How does an antibody grip a surface where oily and charged side chains lie side by side? Covering a nonpolar patch releases water and is usually favorable, whereas covering a charge is costly unless a partner replaces the water it loses. The site considered here, on an addiction module toxin of the RelE/StbE family from the Terrabacteria group, presents both kinds of chemistry across its helices and an N-terminal strand.

The target sequence is: MHKLRINPMATEDLIEIRDYIMKELENPTAAVNVVRKIIESYEQLKEFPMLGVDLSTKVNVQTDFRYLVSGSYIVFYQADNESVSIYRILYARRDYLKILFPNEVDID

The binder is an antibody Fv, which starts as: VH: QVQLQESGAGLVKPSETLSLTCGVAGGSIRLYAWSWIRQPPGKGLEWIGEITLIGLPSYNPSLKSRVTISVDTSKSQFSLKLSSVTAADTAVYYCARLPRPSFYDDDTAYWGQGTLVTVSS VL: DIQMTQSPSILSASVGDRVTITCRASQSVGIDVAWYQQKPGKAPTLVIYDADSLASGVPSRFSGTESGTEFTLTISSLQPDDFATYYCQQSKLGSSTFGQGTKLEIK

Co-folded model of the target and the binder:
């Protein structure tokens, strides 16, 4: 199995998601469930590191990022022969391409 | 350099509530999983429960009806309450941050030094 | 509800021996297994996490393996410092369980 590595920014992304659902939607139960489902979805990558979609098929930038979709959230990661690195976890309707590739031209 | 320290009463009367607090120094309490474990004298380790990412706990099914674990992020503390105690609840109680690869990348664990709680009349 | 059955309960061995302690999960836990060492009067310390990853500061004579629901801790050449009680732990999402422990004693 591959080892799972969590980028500190992805950890902060999970906290932001939890806080948004708890505060803005006033729904602590949903906050737990959404975060748990995101974690369960990327835990699969320990066994199936290529489960996600190759991001290079979706964008005009050379990248080795892959992604999984969990509800309204996208898990961006990279995999090598030994590990899976969770890079960011972002709301699907956000401009995540600008976040991932800040030096690229904005393509709406 | 995370450091954990248990505090609370070392003697509790039967039928009362055991209450312990773990102070966390040298690190953030936010996203990690924070556990309570106990060890009756001369016996093995028993996981009591943990509190995770958003402050909702998971409990050992055999203790679930009597256990409450909570976190106070502003004080960098998490706590254990175990209600309706009997002599069988006499144990050394540890707080810990144990490896949870789904939440953070970690190659070590942090344990408090443990505190004996005796349930006696 | 996941049970961790640890064997043997007591293991007698000599310095220099190769020893193996086994832990069997009652259902799949993936690689979410850790091993701890505990000496009398002290808190446990982490030896192995993720079934086979060596914890920081642990000697390379310790190793872990995984095969399905069976997990092993191996010490390739026992040192005097290694006589202790060892526990496995599963930590799959939801709940966690320790094995009952293995006391590693000097023969």
């Amino acid at each position: 199995m591959h080892k799972l590595r969590i980028n500190p920014m992805a950890t902060e992304d999970l906290i932001e998601i939890r806080d948004y659902i708890m505060k803005e939607l006033e729904n602590p139960t949903a906050a737990v469930n959404v975060v748990r489902k995101i974690i369960e979805s990327y835990e699969q990558l320990k066994e199936f590191p290529m489960l996600g979609v190759d991001l290079s098929t979706k964008v005009n930038v050379q990248t080795d990022f892959r992604y999984l979709v969990s509800g309204s959230y996208i898990v961006f990661y990279q995999a090598d022969n030994e590990s899976v690195s969770i890079y960011r976890i972002l709301y699907a309707r956000r401009d995540y391409l600008k976040i991932l590739f800040p030096n690229e031209v904005d393509i709406d | 350099q995370v450091q954990l320290q248990e505090s609370g009463a070392g003697l509790v009367k039967p039928s009362e509530t055991l209450s312990l607090t773990c102070g966390v120094a040298g690190g953030s309490i936010r996203l990690y999983a924070w556990s309570w474990i106990r060890q009756p004298p001369g016996k093995g380790l028993e996981w009591i429960g943990e509190i995770t990412l958003i402050g909702l706990p998971s409990y050992n099914p055999s203790l679930k009806s009597r256990v409450t674990i909570s976190v106070d992020t502003s004080k960098s503390q998490f706590s254990l309450k175990l209600s309706s105690v009997t002599a069988a609840d006499t144990a050394v109680y540890y707080c810990a941050r144990l490896p949870r690869p789904s939440f953070y990348d970690d190659d070590t664990a942090y344990w408090g030094q443990g505190t004996l709680v005796t349930v006696s009349s | 509800d996941i049970q961790m059955t640890q064997s043997p309960s007591i293991l007698s061995a000599s310095v220099g021996d190769r020893v193996t302690i086994t832990c069997r999960a009652s259902q799949s836990v993936g690689i979410d297994v850790a091993w701890y060492q505990q000496k009398p009067g002290k808190a446990p310390t982490l030896v192995i996490y993720d079934a086979d990853s060596l914890a920081s500061g642990v000697p390379s004579r310790f190793s872990g393996t995984e095969s399905g629901t069976e997990f092993t801790l191996t010490i390739s050449s026992l040192q005097p410092d290694d006589f202790a009680t060892y526990y496995c732990q599963q930590s799959k999402l939801g709940s966690s369980t320790f094995g009952q422990g293995t006391k590693l004693e000097i023969k």

All structures and binding effects described here are predicted by computation, and none has been measured. Binder residues carry the label HC (heavy chain) or LC (light chain), and unlabeled residues belong to the target. Numbering runs sequentially along each chain and follows no antibody scheme. Each mutant is built on, and compared with, the best design so far, called the reference.

The first mutant carries HC Leu56Pro in CDR-H2, where the leucine rests against the target's Val32. The change leaves the binder's predicted hold about as it was, so the starting design remains the reference. Proline also meets Val32, while nearby HC Ile54 shifts from Arg18 to Leu14. Contacts appear between HC Leu31 and Glu12 and between LC Asp50 and Lys3, apparently with little net benefit.

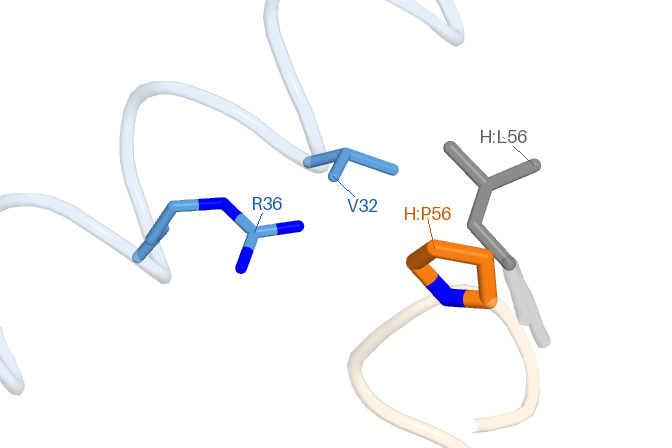
HC Leu56Pro beside Val32 and Arg36, with the old side chain in gray, the new one in orange and target residues in blue. Here and below, any dashes link polar atoms that lie close in one sampled model; some don't hold up in repeat predictions, and the text doesn't count them.

The next mutant combines HC Ile54Leu in CDR-H2 with HC Asp105Phe in CDR-H3. The isoleucine lies against Arg18, and the aspartate only grazes Leu4, Arg5 and Ile6 on the strand. With both changes, the complex is predicted to form more readily, and this mutant becomes the reference. HC Leu54 settles among Leu14, Ile15 and Val35, and HC Phe105 lies against Arg5. The HC Leu31 contact with Glu12 and the LC Asp50 contact with Lys3 appear here too. Better nonpolar packing is a likely reason, though this pair alone cannot apportion the credit.

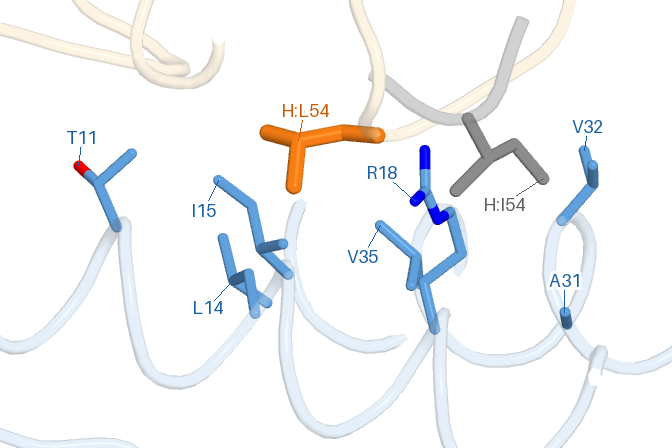
HC Ile54Leu among target residues including Leu14, Ile15, Arg18 and Val35.

LC Asp52Ser alters a CDR-L2 aspartate that forms a salt bridge with Lys3. This mutant shows a large loss in predicted affinity and is set aside. Serine hardly reaches the lysine and, being shorter and neutral, probably cannot replace the attraction between opposite charges.

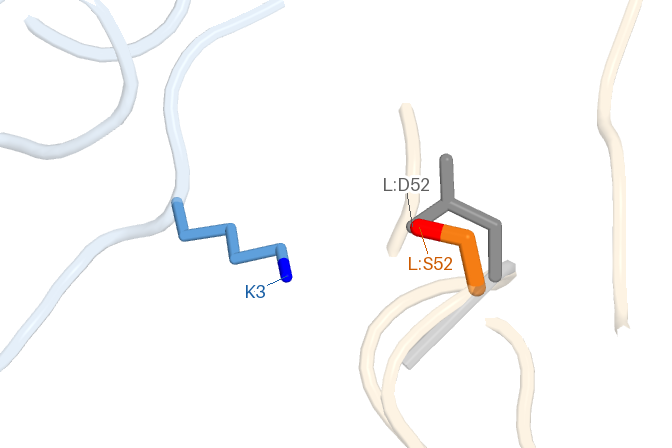
LC Asp52Ser next to the target's Lys3.

HC Leu53Tyr comes together with LC Ile31Gln. The CDR-H2 leucine makes a backbone hydrogen bond with Arg18, and the CDR-L1 isoleucine touches Met1 and Lys3. The mutant is computed to bind far less strongly than the reference, and neither change is kept. No reliable structure of the complex emerges, so contacts cannot explain the loss or assign it to either change.

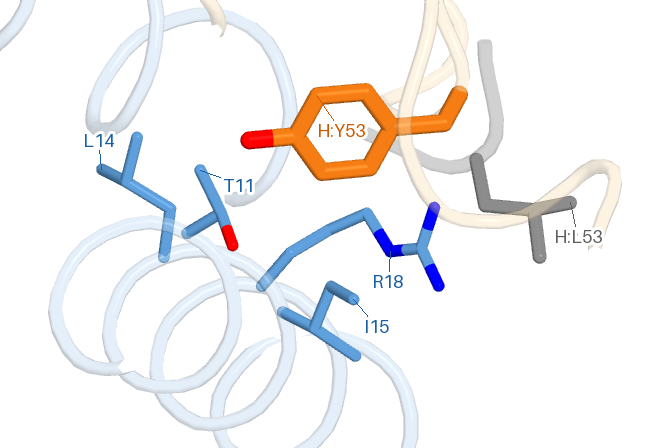
HC Leu53Tyr with Thr11, Leu14, Ile15 and Arg18.

In CDR-H3, HC Pro101Val replaces a proline that just brushes Leu4 and Ile6. Predicted binding goes down, and proline stays. Valine brushes the same residues, while HC Leu31 loses its contact with Thr11. Because proline restricts the backbone, its role here may be to hold the loop in shape.

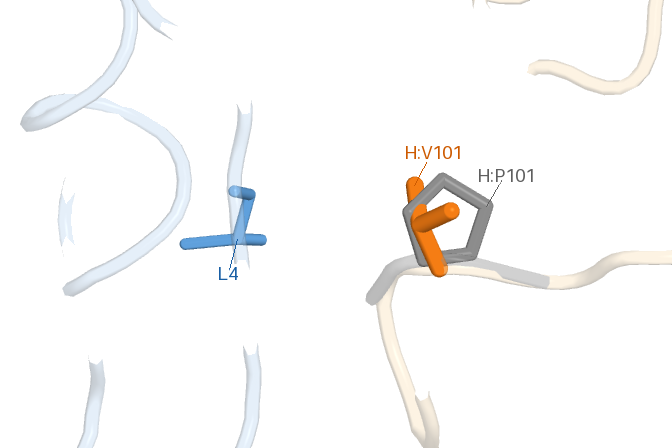
HC Pro101Val near the target's Leu4.

HC Phe103Trp enlarges a CDR-H3 residue that presses on Ile39 and makes a backbone hydrogen bond with Thr11. The change leaves the modelled hold much looser and is dropped. Tryptophan still meets Ile39, but the hydrogen bond disappears, HC Leu31 leaves Glu12, and LC Ile31 leaves Met1. Losses in both chains suggest that the larger ring disturbs how the whole Fv sits.

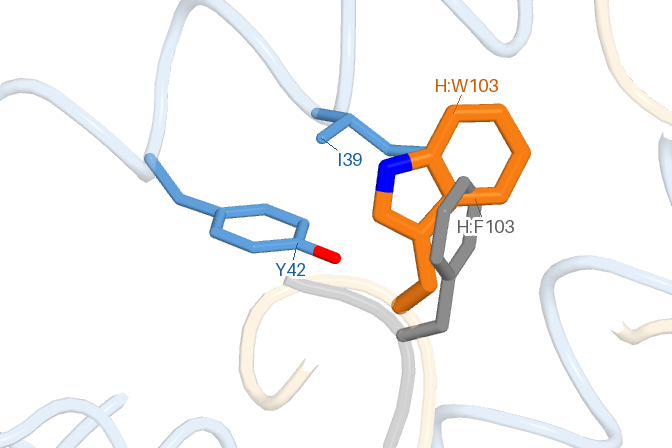
HC Phe103Trp beside Ile39 and Tyr42.

HC Leu56Pro is now made in the reference that contains HC Leu54 and HC Phe105, where HC Leu56 still rests on Val32. The complex is expected to form more readily, and this mutant becomes the reference. Proline keeps the Val32 contact and adds none, so contacts do not explain the gain. It may steady a loop shape that suits HC Leu54. The same change was neutral in the starting design, which shows that an effect can depend on the surrounding sequence.

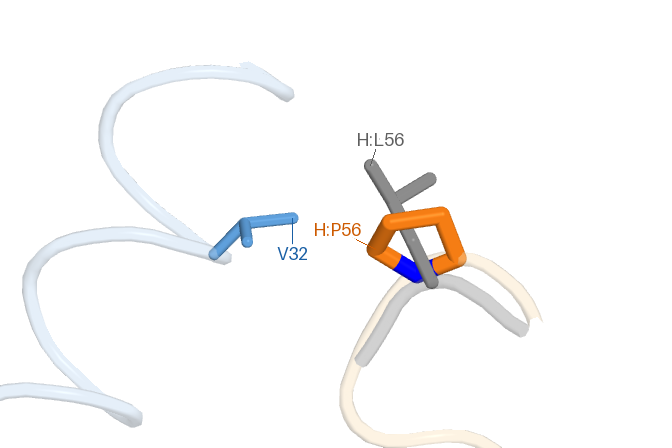
HC Leu56Pro next to the target's Val32.

HC Leu54Ile restores the starting residue where leucine now touches Leu14, Ile15 and Val35. The result is a loss in computed affinity, so leucine is retained. Isoleucine keeps only Val35, although HC Leu31 picks up Ile15. These side chains are isomers, so shape is the likely cause: leucine branches farther from the backbone and seems to fit this patch better. This mutant isolates a contribution from HC Leu54, while that of HC Phe105 remains uncertain.

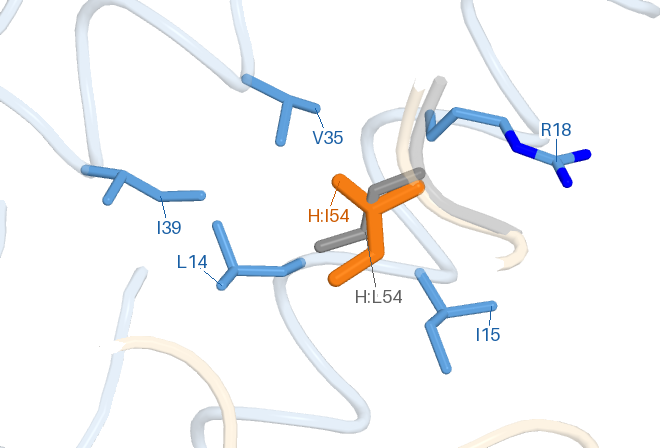
HC Leu54Ile among Leu14, Ile15, Arg18, Val35 and Ile39.

Another mutant pairs HC Leu53Trp with LC Leu93Phe. The HC leucine has its backbone hydrogen bond with Arg18, and the LC leucine, in CDR-L3, leans on Ile39. The mutant is predicted to bind about as strongly as the reference, which stays in place. Tryptophan keeps the hydrogen bond and spreads over Thr11, Leu14, Ile15 and Val35, while HC Leu54 trades Leu14 for Val32. LC Phe93 finds no lasting contact, HC Leu31 loses Thr11, and the salt bridge from HC Arg30 to Asp19 opens. Gains and losses may simply cancel.

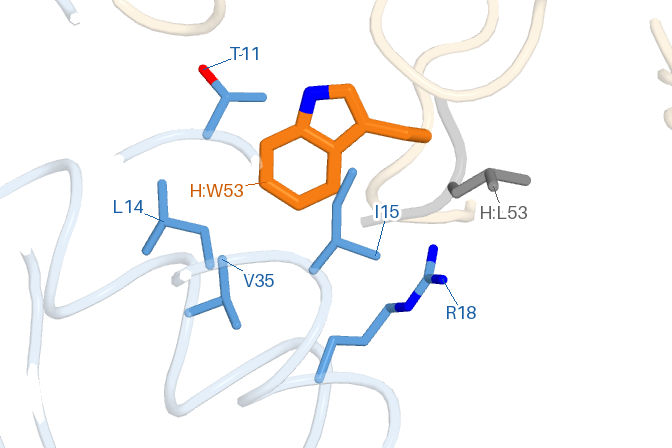
HC Leu53Trp with Thr11, Leu14, Ile15, Arg18 and Val35.

LC Asp50Ala changes a CDR-L2 aspartate that touches Lys3 and forms a salt bridge with Arg5. Modelled binding falls sharply, and the aspartate is kept. Alanine still touches Lys3 but cannot pair with Arg5. Elsewhere, HC Leu53 gains Ile15 and HC Arg30 loses its bridge to Asp19. As with LC Asp52Ser, the likeliest cause is that a positive charge on the strand has lost its partner.

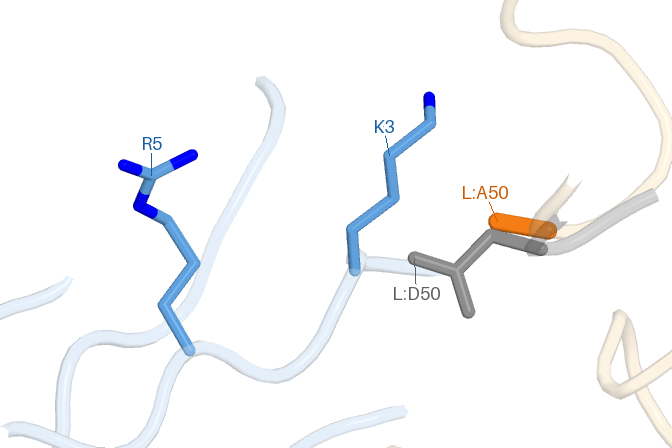
LC Asp50Ala beside Lys3 and Arg5.

HC Gly55Leu adds a side chain in CDR-H2, where glycine makes only a glancing contact with Val32. The change leaves the predicted hold tighter, and this mutant becomes the reference. Leucine reaches Val35, Arg36 and Ile39 along a target helix. Covering that surface probably outweighs any cost of losing the bridge from HC Arg30 to Asp19, which opens here as well.

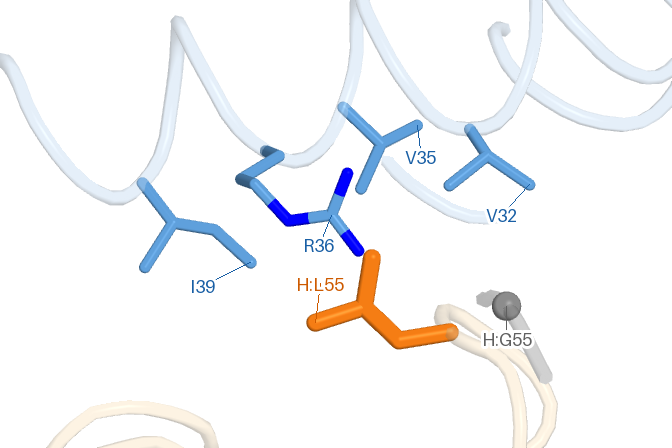
HC Gly55Leu alongside Val32, Val35, Arg36 and Ile39.

HC Arg30Val in CDR-H1 is combined with LC Gly30Val in CDR-L1. The arginine forms a salt bridge with Glu12 and lies against Ile15, while the glycine scarcely meets Met1. The complex is predicted to form far less readily, and both changes are discarded. HC Val30 has no stable contact, whereas LC Val30 touches Lys46. In CDR-H3, HC Ser102 gains Leu4 and HC Phe105 gains Ile6 and Pro8, but the hydrogen bonds from HC Ser102 to Glu43 and from HC Phe103 to Thr11 vanish. HC Leu31 also leaves Glu12. The added packing seems a poor substitute for the lost polar pairs, though either change could be responsible.

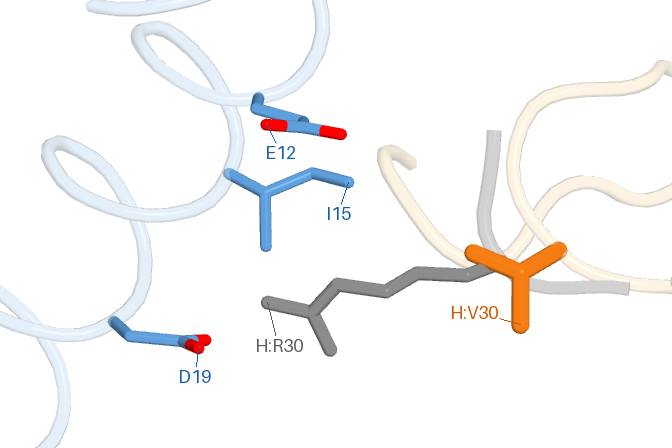
HC Arg30Val with Glu12, Ile15 and Asp19.

HC Phe105Tyr is tried with LC Ala55Gly. The phenylalanine lies against Arg5, and the CDR-L2 alanine has no persistent target contact. Computed affinity is essentially unchanged, and so is the reference. Tyrosine covers Arg5 too, and glycine likewise has no lasting contact. The shared aromatic ring probably does the same job with or without a hydroxyl.

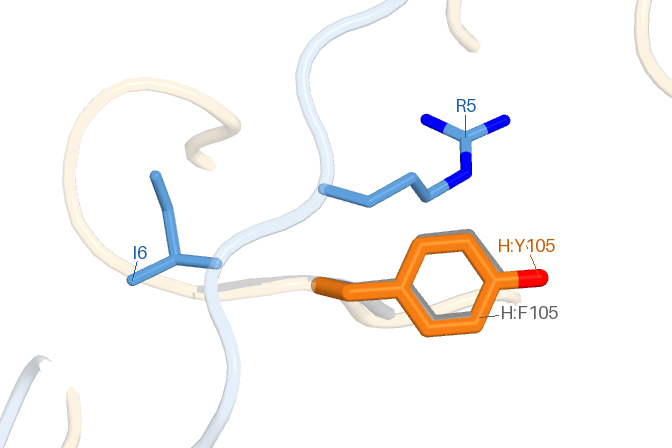
HC Phe105Tyr beside Arg5 and Ile6.

LC Tyr49Phe and LC Ser53Ala each remove a hydroxyl. The framework tyrosine skims Arg5, and the CDR-L2 serine makes a hydrogen bond with Lys3. The double mutant is expected to bind about as strongly as the reference and is not carried forward. Phenylalanine still skims Arg5, while alanine gives up the hydrogen bond and only grazes Lys3. That bond may be worth little because Lys3 keeps its salt bridge with LC Asp52.

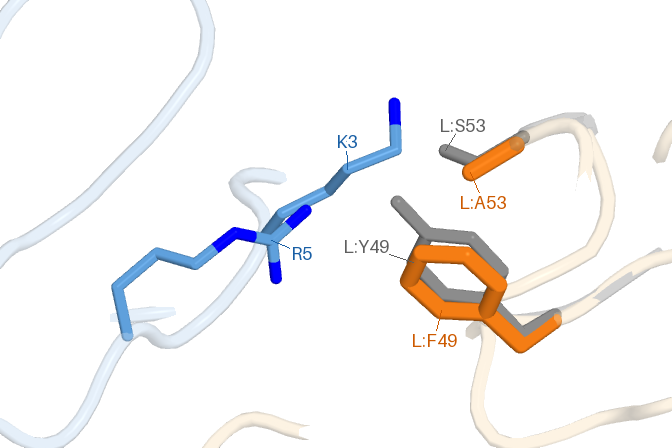
LC Ser53Ala and LC Tyr49Phe near Lys3 and Arg5.

HC Phe103Gln puts a flexible polar side chain at the position that meets Ile39 and shares a backbone hydrogen bond with Thr11. Predicted binding drops steeply, so phenylalanine stays. Glutamine makes only faint contact with Ile6, Thr11, Ile39 and Tyr42, although HC Phe105 gains Pro8. Taken with the tryptophan mutant, this suggests a space that needs a nonpolar group of a particular size.

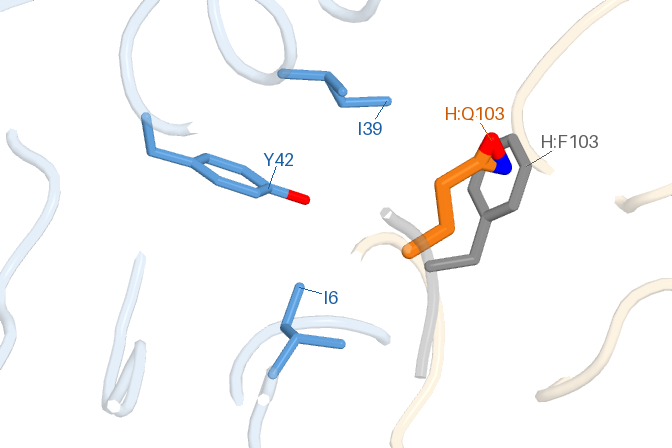
HC Phe103Gln among Ile6, Ile39 and Tyr42.

HC Pro56Trp exchanges the proline on Val32 for a large aromatic residue. The modelled hold remains much as it was, and proline is retained. Tryptophan touches Val32 and extends to Pro28. Its wider contact may make up for the backbone restraint that proline supplies.

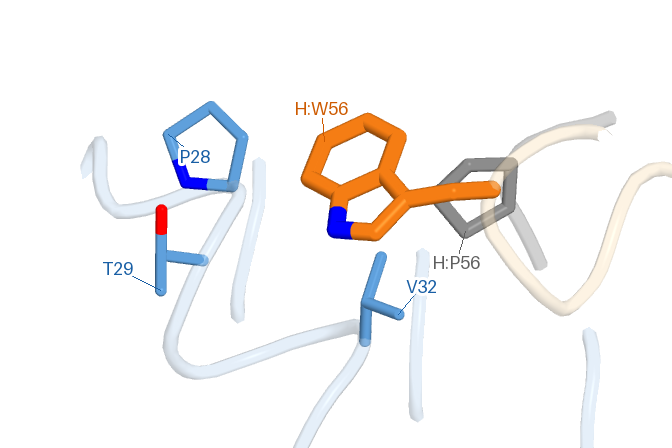
HC Pro56Trp with Pro28, Thr29 and Val32.

HC Leu54Asp introduces a negative charge where leucine contacts Leu14, Ile15 and Val35. The mutant shows a large loss in predicted affinity and is set aside. Its position on the target cannot be modelled with confidence, so its contacts are unknown. A plausible reason is that a carboxylate would have to shed water against nonpolar side chains that offer nothing in return.

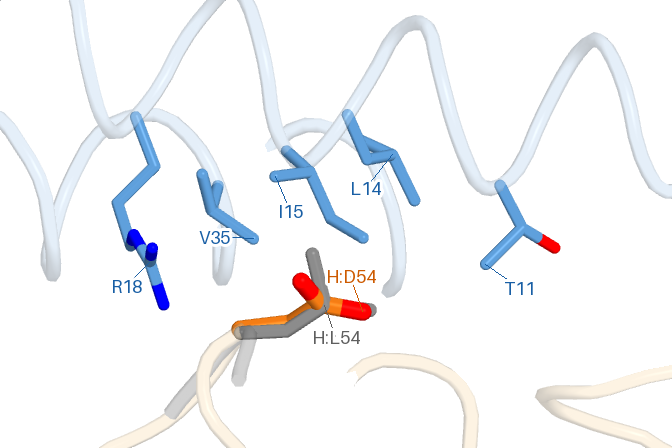
HC Leu54Asp with Thr11, Leu14, Ile15, Arg18 and Val35.

The best design overall carries HC Ile54Leu, HC Gly55Leu, HC Leu56Pro and HC Asp105Phe, with the LC unchanged. It is predicted to bind far better than the starting design, and its interface is modelled with confidence.

Its sequence is: VH: QVQLQESGAGLVKPSETLSLTCGVAGGSIRLYAWSWIRQPPGKGLEWIGEITLLLPPSYNPSLKSRVTISVDTSKSQFSLKLSSVTAADTAVYYCARLPRPSFYFDDTAYWGQGTLVTVSS VL: DIQMTQSPSILSASVGDRVTITCRASQSVGIDVAWYQQKPGKAPTLVIYDADSLASGVPSRFSGTESGTEFTLTISSLQPDDFATYYCQQSKLGSSTFGQGTKLEIK

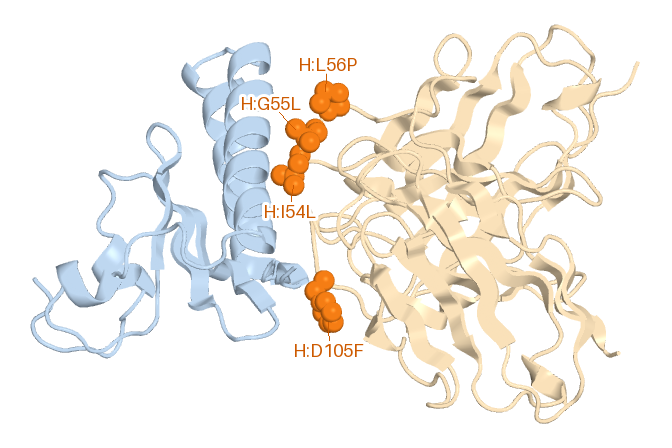
The whole final complex, with the target in pale blue, the binder in pale orange and the side chains that differ from the start as orange spheres.

Against the target's helices, the predictions favor well-fitted nonpolar side chains: HC Leu54 on Leu14, Ile15 and Val35, HC Leu55 on Val35, Arg36 and Ile39, and HC Phe103 on Ile39. There is more latitude at HC 56, where proline or tryptophan serves over Val32, and at HC 105, where phenylalanine or tyrosine lies against the strand's Arg5.

Along that strand, they favor acidic partners, with LC Asp52 facing Lys3 and LC Asp50 facing Arg5, while the LC Ser53 hydrogen bond appears dispensable. The best model also pairs HC Arg30 with Glu12, HC Ser102 with Tyr42 and Glu43, and LC Asp32 with Lys46, though no mutant tests these alone. The predictions argue against removing the charge at LC 50 or LC 52, placing isoleucine or aspartate at HC 54, making HC Phe103 larger or polar, and exchanging HC Pro101 for valine.